# Reading a nanobody interface, one substitution at a time

What should a binder do with an acid that has leucines for neighbours? On one helix of our target, an aspartate offers a negative charge while the residues around it offer mostly greasy surface. A side chain that satisfies one may neglect the other. Keep that tension in mind as we go.

The target is a YdhG-like domain-containing protein from Actinomycetota, possibly a single domain of it. The binder is a nanobody, numbered simply along its chain. Everything here, structures and outcomes alike, comes from a model's predictions; no experiment has tested any of it.

Target sequence: MVESTSTRISTDTRGQAALTAGMPSEVEATFNDWDEPMRGELLLLRDLILATAAETDGVGAITETLKWGEPAYLTSETRSGSTIRLAPTNAKSTHDYAMFFICSTNLVSDFRAQFGDTFTYEGDRAVLFTVGDTLPINELRECVRMALTYHQRSAGGR

Starting nanobody: QVQLQESGGGLVQPGGSLRLSCAASGRTSNIVLASWFRQAPGKEREFVAVAFVVTGRTFYADSVQGRFTVSRDDAKNTVYLQMNSLKPEDTAVYYCAIQARISSTRTKTYWGQGTQVTVSA

In silico complex, binder last:
Amino acid sequence: MVESTSTRISTDTRGQAALTAGMPSEVEATFNDWDEPMRGELLLLRDLILATAAETDGVGAITETLKWGEPAYLTSETRSGSTIRLAPTNAKSTHDYAMFFICSTNLVSDFRAQFGDTFTYEGDRAVLFTVGDTLPINELRECVRMALTYHQRSAGGR
Amino acid sequence: QVQLQESGGGLVQPGGSLRLSCAASGRTSNIVLASWFRQAPGKEREFVAVAFVVTGRTFYADSVQGRFTVSRDDAKNTVYLQMNSLKPEDTAVYYCAIQARISSTRTKTYWGQGTQVTVSA
């Protein structure tokens, strides 16, 4: 009975750990190392990635793991899409956290063309966010869908 | 394996309310999220609402925001969709979906069979 014997040492952290149940342990540890409110906002992005995968035909099971120490979401079974990573930005950034995309894709340029000022972008590799800002959820889910189906689309025309 | 059973659908007049239930059975540990979708005749299936286990957050399609509420009862492994102020355009088959982890790196989505909601004068 691990839960019953160890509960006295995890009052505050136990609540957060219980909220992260259902993810691989090394990914969970990474999220738990980030301070609030950053952690909560990055967990929102995780939730959007997993929900979008679930609702999108042809994506299949998502591999959740670490790439370069950052939570990463791969369509390993179907290979339908391109990898998405989540992390805080570095200390030089004017923004707080980001959703990262493979820079050799045209995903971020497509996001910019479709959504313009809805998001803030970094080059061809990231969509940037600030803690506390209201997220445009519907548009963000479309960005995620585009990434998760990146290899299903021919030449970008269909 | 997870099995899902929706209930609570039916015929209701505009402005009325219904509460849908989705009971999960089988291997229900490691549930990541629960969601509702709907499909009207001749239309593509569309997202309605989602509830996340880890964060407790809920999100809604614009068309139902403020009228529908998704909730969970973890002790009963059941997710609910409370639908208020129903409109004829809400008429559809409503599907429950649950995403659960099946291995250290894999997640699978399970779907219910659907329940009909009809809103007509």

The aspartate is the target's D47, with L43, L44, L48, L50 and A51 close by in the sequence. In the starting model, the binder's CDR2 residue T55 hydrogen-bonds to D47, and F52 lies against D47 and A51. The binder's CDR3 reaches the target's loop at G22, M23 and P24. This starting design is our first baseline. A substitution is carried forward only if it outranks the baseline of its day.

## Loops at G22, helix at L44

What if V32D in CDR1 and T105W in CDR3 arrive together? The pair underperforms the baseline in silico, so the baseline stays. V32 had only grazed the target's G22, R46 and L50, while T105 shared a backbone-to-backbone hydrogen bond with E64. The variant has no placement the model trusts, so its new contacts can't be read. Perhaps the added bulk of tryptophan is hard to house, but the round can't separate the two changes.

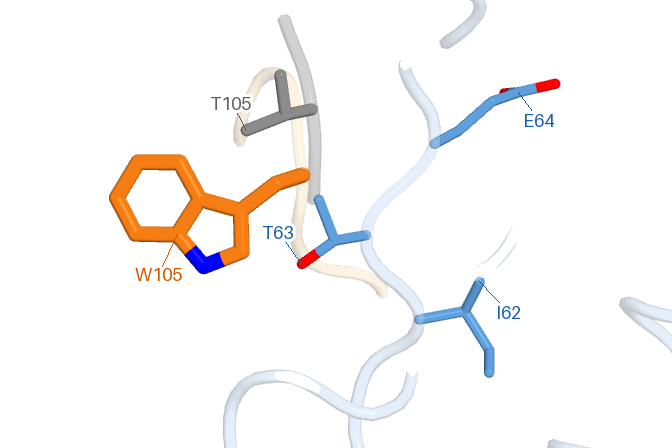
T105W on the binder, old side chain gray and new one orange, with the target's I62, T63 and E64 in blue. Here and below, any dashes link polar atoms that lie close in one sampled model; the text goes by what most predictions agree on, which may be fewer bonds.

Can charges replace neutral side chains, with F59K in CDR2 and T109E in CDR3? This is a predicted loss, and neither is kept. F59 had rested on the target's L44 and I137, and T109 on A54. Again the model settles on no reliable pose. Charge set against greasy neighbours is a likely problem, though which substitution does more harm stays open.

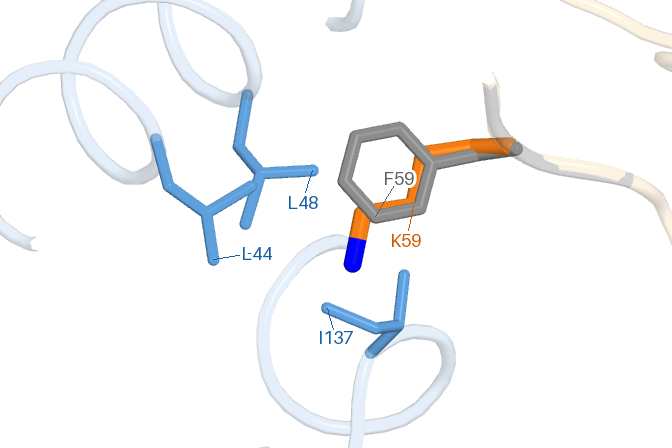
F59K laid onto the earlier design's pose, with the target's L44, L48 and I137.

Now reverse a charge: what does R101E do in CDR3? It is expected to hurt, and the arginine stays. R101 had lain along the target's G22, M23 and P24, hydrogen-bonded to the backbone of G22 and formed a salt bridge with E64, despite a like charge nearby on R46. The glutamate variant yields no dependable pose. A plausible reason is that an acid now faces the acid E64.

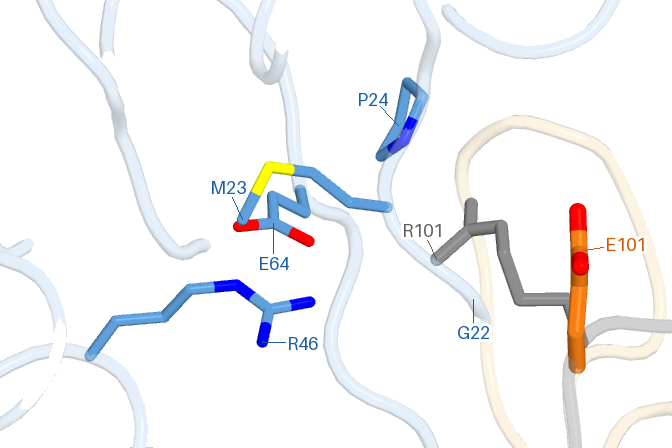
R101E on the binder, with the target's G22, M23, P24, R46 and E64.

Would an aromatic ring do better beside a leucine? Try R57F in CDR2. It underperforms in silico, and the baseline is unchanged. R57 had touched the target's L44 and hydrogen-bonded to the backbone of G40. Phenylalanine could in principle enjoy the leucine, yet the model can't place the variant with confidence. The ring can't replace arginine's charged, hydrogen-bonding group, which may be what costs it.

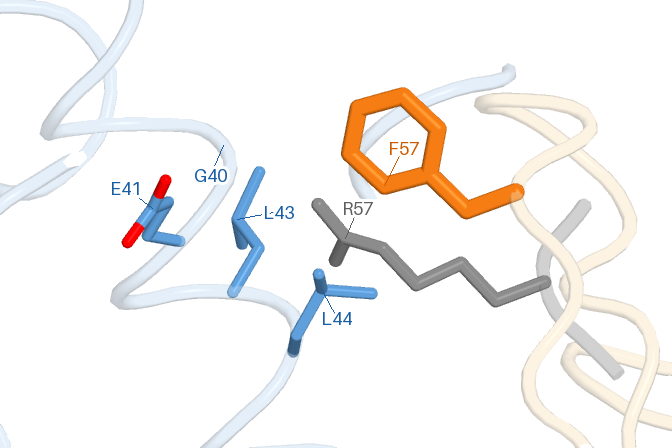
R57F on the binder, with the target's G40, E41, L43 and L44.

## CDR3 near E77, CDR2 near A51

Is every salt bridge worth keeping? R106T in CDR3 puts that to the test. It outperforms the baseline in silico, a clear gain, and T106 is carried forward. That may surprise you: R106 had paired with the target's E77, and T106 merely brushes I62 and T63. The listed contacts don't explain the improvement. What they do show is that this particular salt bridge is dispensable in the model.

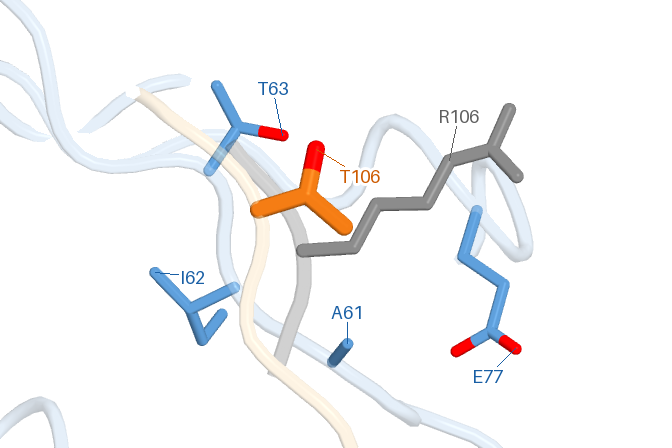
R106T on the binder, with the target's A61, I62, T63 and E77.

With T106 in place, how much can V50T matter, when the two side chains are so alike in size? A great deal: it is a large predicted loss, and V50 remains. In the baseline this CDR2 valine makes only light contact with the target's A51. The threonine variant finds no trusted pose. Threonine's polar hydroxyl probably suits this greasy spot less well, although so slight a contact hardly accounts for so large a drop.

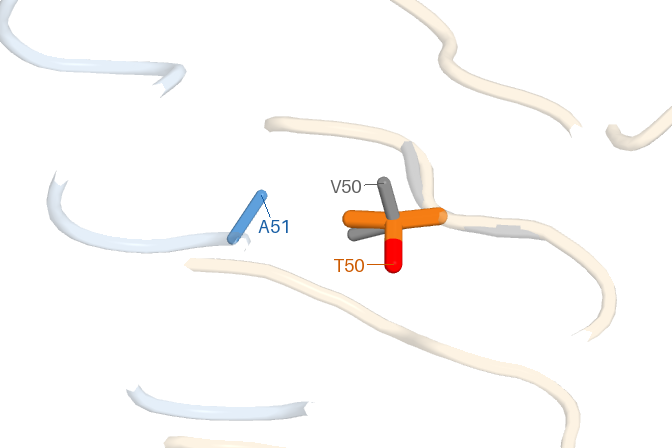
V50T laid onto the earlier design's pose, with the target's A51.

What if CDR1 reaches further, through V32Y? The substitution is expected to hurt badly, and the valine is kept. V32 now rests against the target's G22, and with tyrosine the model no longer commits to a binding pose. Tyrosine is much larger than valine, so crowding is a reasonable suspicion. Recall that aspartate at this position also went with a loss, though in company with T105W.

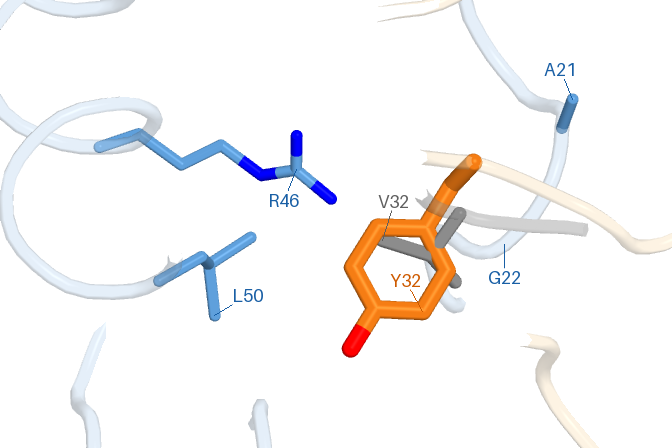
V32Y on the binder, with the target's A21, G22, R46 and L50.

## R57, L33 and the surroundings of D47

In the present baseline, R57 also forms a salt bridge with the target's D47. Would R57L, greasy and uncharged, serve as well? It falls far behind in silico, and the arginine stays. Leucine could still meet L44, but it can't pair with D47 or hydrogen-bond to the backbone of G40. Losing the positive charge is the likeliest cost, and the model offers no firm pose to suggest otherwise.

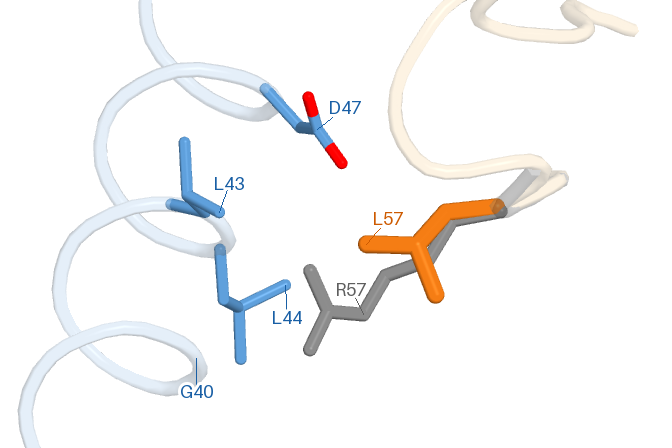
R57L laid onto the earlier design's pose, with the target's G40, L43, L44 and D47.

What does CDR1 lose if its leucine becomes small and polar, as in L33S? The variant is a predicted loss, plain rather than large, and it is not adopted. L33 had sat against the target's L50; S33 keeps no lasting contact with the target. Elsewhere, the binder's Q99 picks up contact with A54, evidently without making up the difference. Here the explanation can stay simple: a greasy contact has probably been given away.

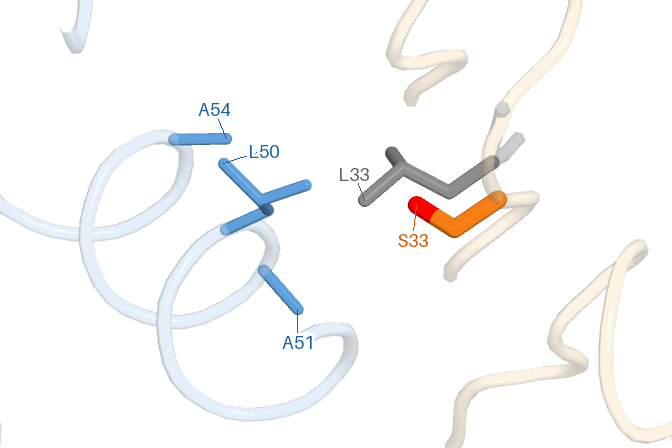
L33S on the binder, with the target's L50, A51 and A54.

If leucine can't stand in for R57, can a small polar residue? R57S ranks far below the baseline, so nothing changes. Serine can form hydrogen bonds, but it is short and uncharged, and it can't supply the salt bridge to D47 that arginine makes. That is the probable weakness, with the usual caution that the variant's own pose is not reliable enough to read.

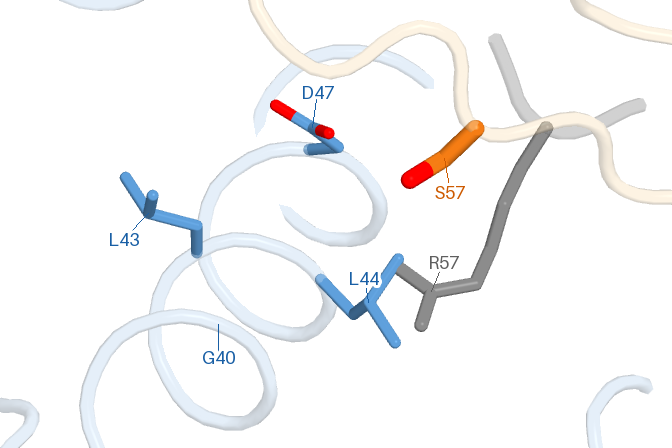
R57S on the binder, with the target's G40, L43, L44 and D47.

Could a long, flexible, greasy side chain work if its neighbour changes too? Consider R57M + F59Y. Together they bring a large predicted loss, and the baseline stands. R57 had its links to D47, G40 and L44, while F59 lay against the target's L44 and L48. No confident arrangement replaces them. Methionine, too, lacks the positive charge, which fits the earlier rounds at 57; what F59Y contributes can't be isolated.

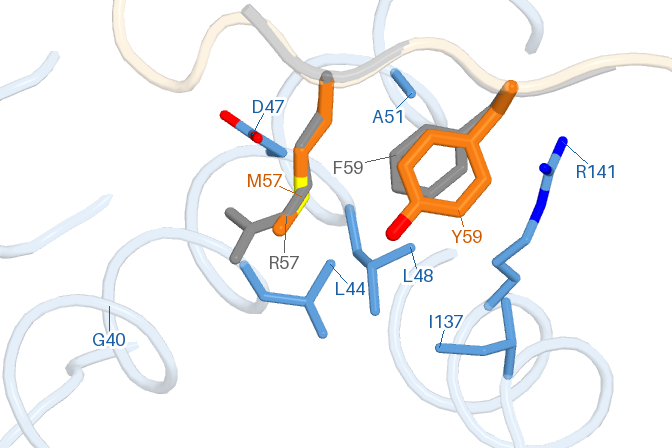
R57M and F59Y laid onto the earlier design's pose, with the target's G40, L44, D47, L48, A51, I137 and R141.

How much can one hydroxyl group matter? F52Y in CDR2 adds just that to the ring. The result is expected to be much worse, and F52 is retained. The phenylalanine had rested on the target's D47 and A51; the tyrosine variant gives no pose to rely on. The extra polar group may sit poorly beside the greasy part of this surface.

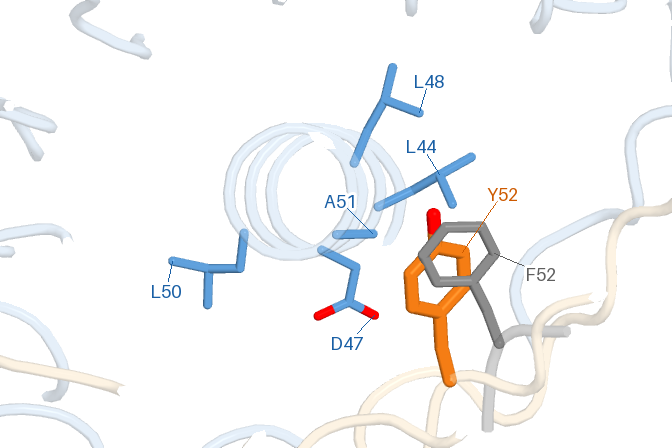
F52Y on the binder, with the target's L44, D47, L48, L50 and A51.

## CDR3 at 103 and 104, CDR2 at 55 and 57

What happens when a residue with no steady target contact is trimmed? In S103G, a CDR3 serine loses its side chain. The design performs about level with the baseline in silico, and the substitution is not taken up. Neither S103 nor G103 holds a lasting contact with the target. With nothing at the interface to lose, little change is what you might expect.

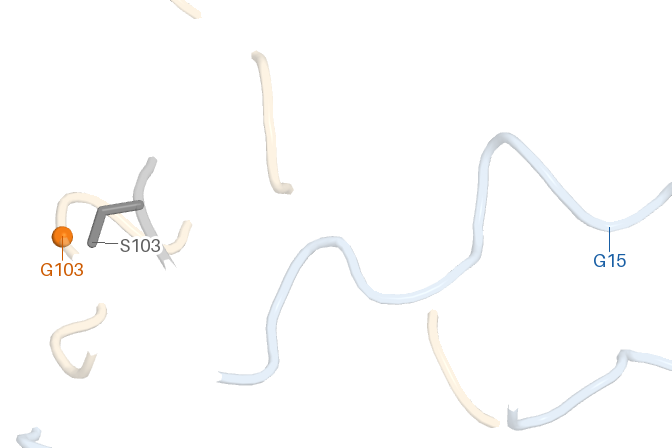
S103G on the binder, with the target's G15.

Tyrosine offers both a ring and a hydroxyl. Does R57Y combine enough to replace arginine? It is a large predicted loss, and R57 holds its place. Tyrosine might touch L44 or form a hydrogen bond, but it is neutral, and the salt bridge to D47 needs a positive partner. Missing charge is again the most economical inference, and again the model finds no pose it can stand behind.

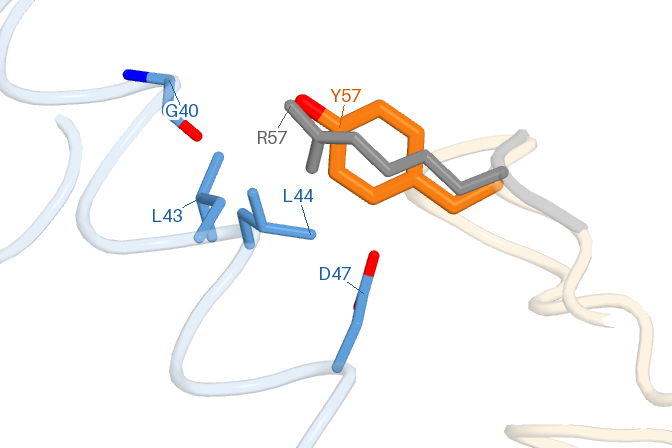
R57Y laid onto the earlier design's pose, with the target's G40, L43, L44 and D47.

What if CDR1 gains an acid while CDR3 gains a ring, through L33E + S104F? The pair falls far short in silico and is dropped. L33 had been resting on the target's L50, and S104 only skimmed P24 and E64. No credible pose emerges. An acid is a poor match for a leucine, and L33S alone has already proved costly in the model, but the share owed to S104F remains unknown.

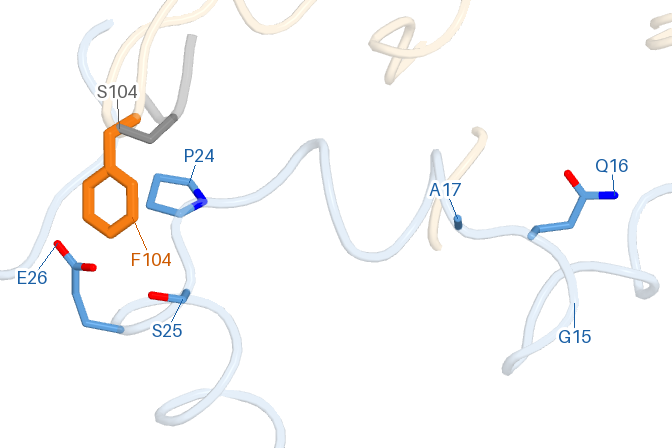
S104F on the binder, with the target's G15, Q16, A17, P24, S25 and E26.

Can asparagine, a capable hydrogen-bonder, take over the polar work near D47? Try T55N + R57N. Both are expected to hurt when combined, and by a wide margin, so neither is kept. T55 had touched the target's L43 and hydrogen-bonded to D47; R57 had paired with the same acid. The variant's pose is not trustworthy. Losing arginine's charge probably contributes, while the effect of T55N alone is untested.

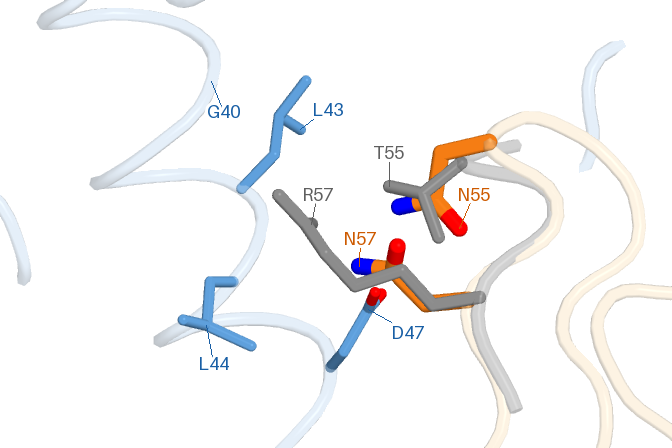
R57N and T55N laid onto the earlier design's pose, with the target's G40, L43, L44 and D47.

## The M23 loop and the L50 helix

R101 was not replaceable by an acid. What of a long, neutral, greasy side chain, paired with a slightly larger one in CDR2: V54L + R101M? The pair outperforms the baseline in silico by a wide margin, and both are carried forward. V54 had met the target's M23; L54 meets A21 as well. M101 rests on G22, M23 and P24, just as R101 did in this baseline. Greasy side chains plausibly suit this loop, but the gain belongs to the pair, not to either one.

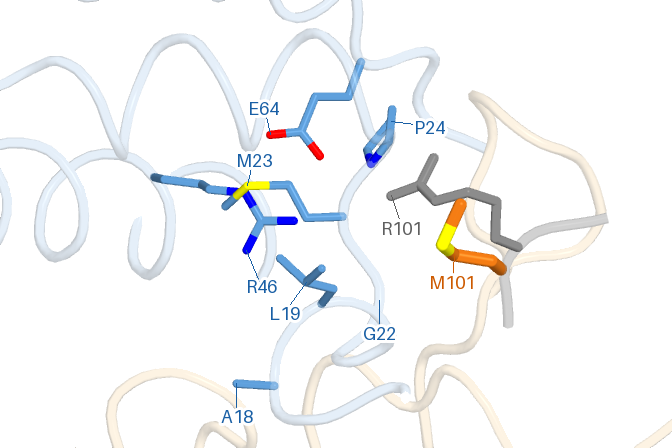
R101M on the binder, with the target's A18, L19, G22, M23, P24, R46 and E64.

Tyrosine failed at position 52 in the model. What about going smaller, with F52I? This is a large predicted gain, and isoleucine joins the baseline. F52 had rested on the target's D47 and A51; I52 rests on D47 and L50. The whole pose shifts too. In CDR1, T28 now lies against L19, and T28 and N30 each form backbone-to-backbone hydrogen bonds with T20. In exchange, V32 leaves G22, L33 leaves A51 and F37 leaves E55. A smaller side chain that stays greasy may allow this resettling, though the contacts can't prove what drives it.

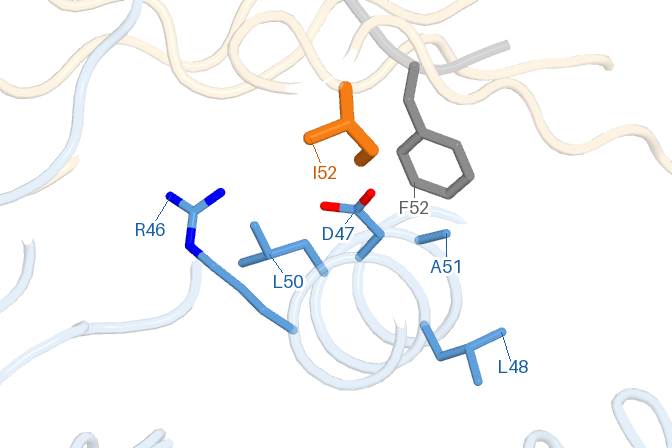
F52I on the binder, with the target's R46, D47, L48, L50 and A51.

## The assembled interface

The best design overall is the one that now stands, carrying F52I, V54L, R101M and R106T. It ranks far above the starting nanobody, and its modelled interface is a confident one.

Best design: QVQLQESGGGLVQPGGSLRLSCAASGRTSNIVLASWFRQAPGKEREFVAVAIVLTGRTFYADSVQGRFTVSRDDAKNTVYLQMNSLKPEDTAVYYCAIQAMISSTTTKTYWGQGTQVTVSA

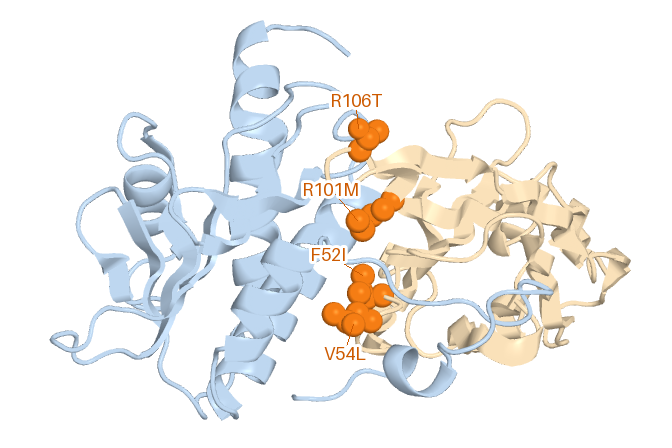
The whole final complex, target in pale blue and binder in pale orange, with the side chains that differ from the start shown as orange spheres.

## What this target wants from a binder

So, what answers the acid among the leucines? The predictions favor a division of labour. In the best model, R57 forms the salt bridge with D47 and T55 hydrogen-bonds to it, while I52 and F59 cover greasy surface nearby. Keep arginine at 57: phenylalanine, leucine, serine and tyrosine each lose on their own, and methionine and asparagine lose in pairs. All lack the positive charge. Lysine was not tried there, so whether charge alone would suffice is unknown.

At 52, a greasy side chain without a ring is favored: isoleucine gains over phenylalanine, while tyrosine loses heavily. At 50, keep valine, since threonine is costly. F59 is best left alone, with more doubt, because lysine and tyrosine there were tried only alongside other changes.

In CDR1, L33 needs to stay greasy. Serine loses, and glutamate loses in company with S104F. V32 also looks best as a modest greasy residue: tyrosine does badly alone, and aspartate does poorly with T105W. In the best model both residues rest on the target's L50, while T28 and N30 hold T20 through their backbones.

For the loop at A21 to P24, the model favors greasy reach, with L54 and M101 as the pair that supplies it. Avoid an acid at 101. Since V54L and R101M came together, treat them as a package until each is tested alone.

Elsewhere in CDR3, don't assume a visible salt bridge earns its keep: the model prefers T106 to an arginine paired with E77. Position 103 appears tolerant, at least of glycine. Positions 104, 105 and 109 changed only in losing pairs, so caution is wiser than a rule.

The broad lesson is to match charge to D47, keep the surrounding contacts greasy and fitted in size, and be wary of adding polar groups or bulk where the binder meets leucine, alanine or glycine. These are the model's preferences, and only an experiment can say whether the protein shares them.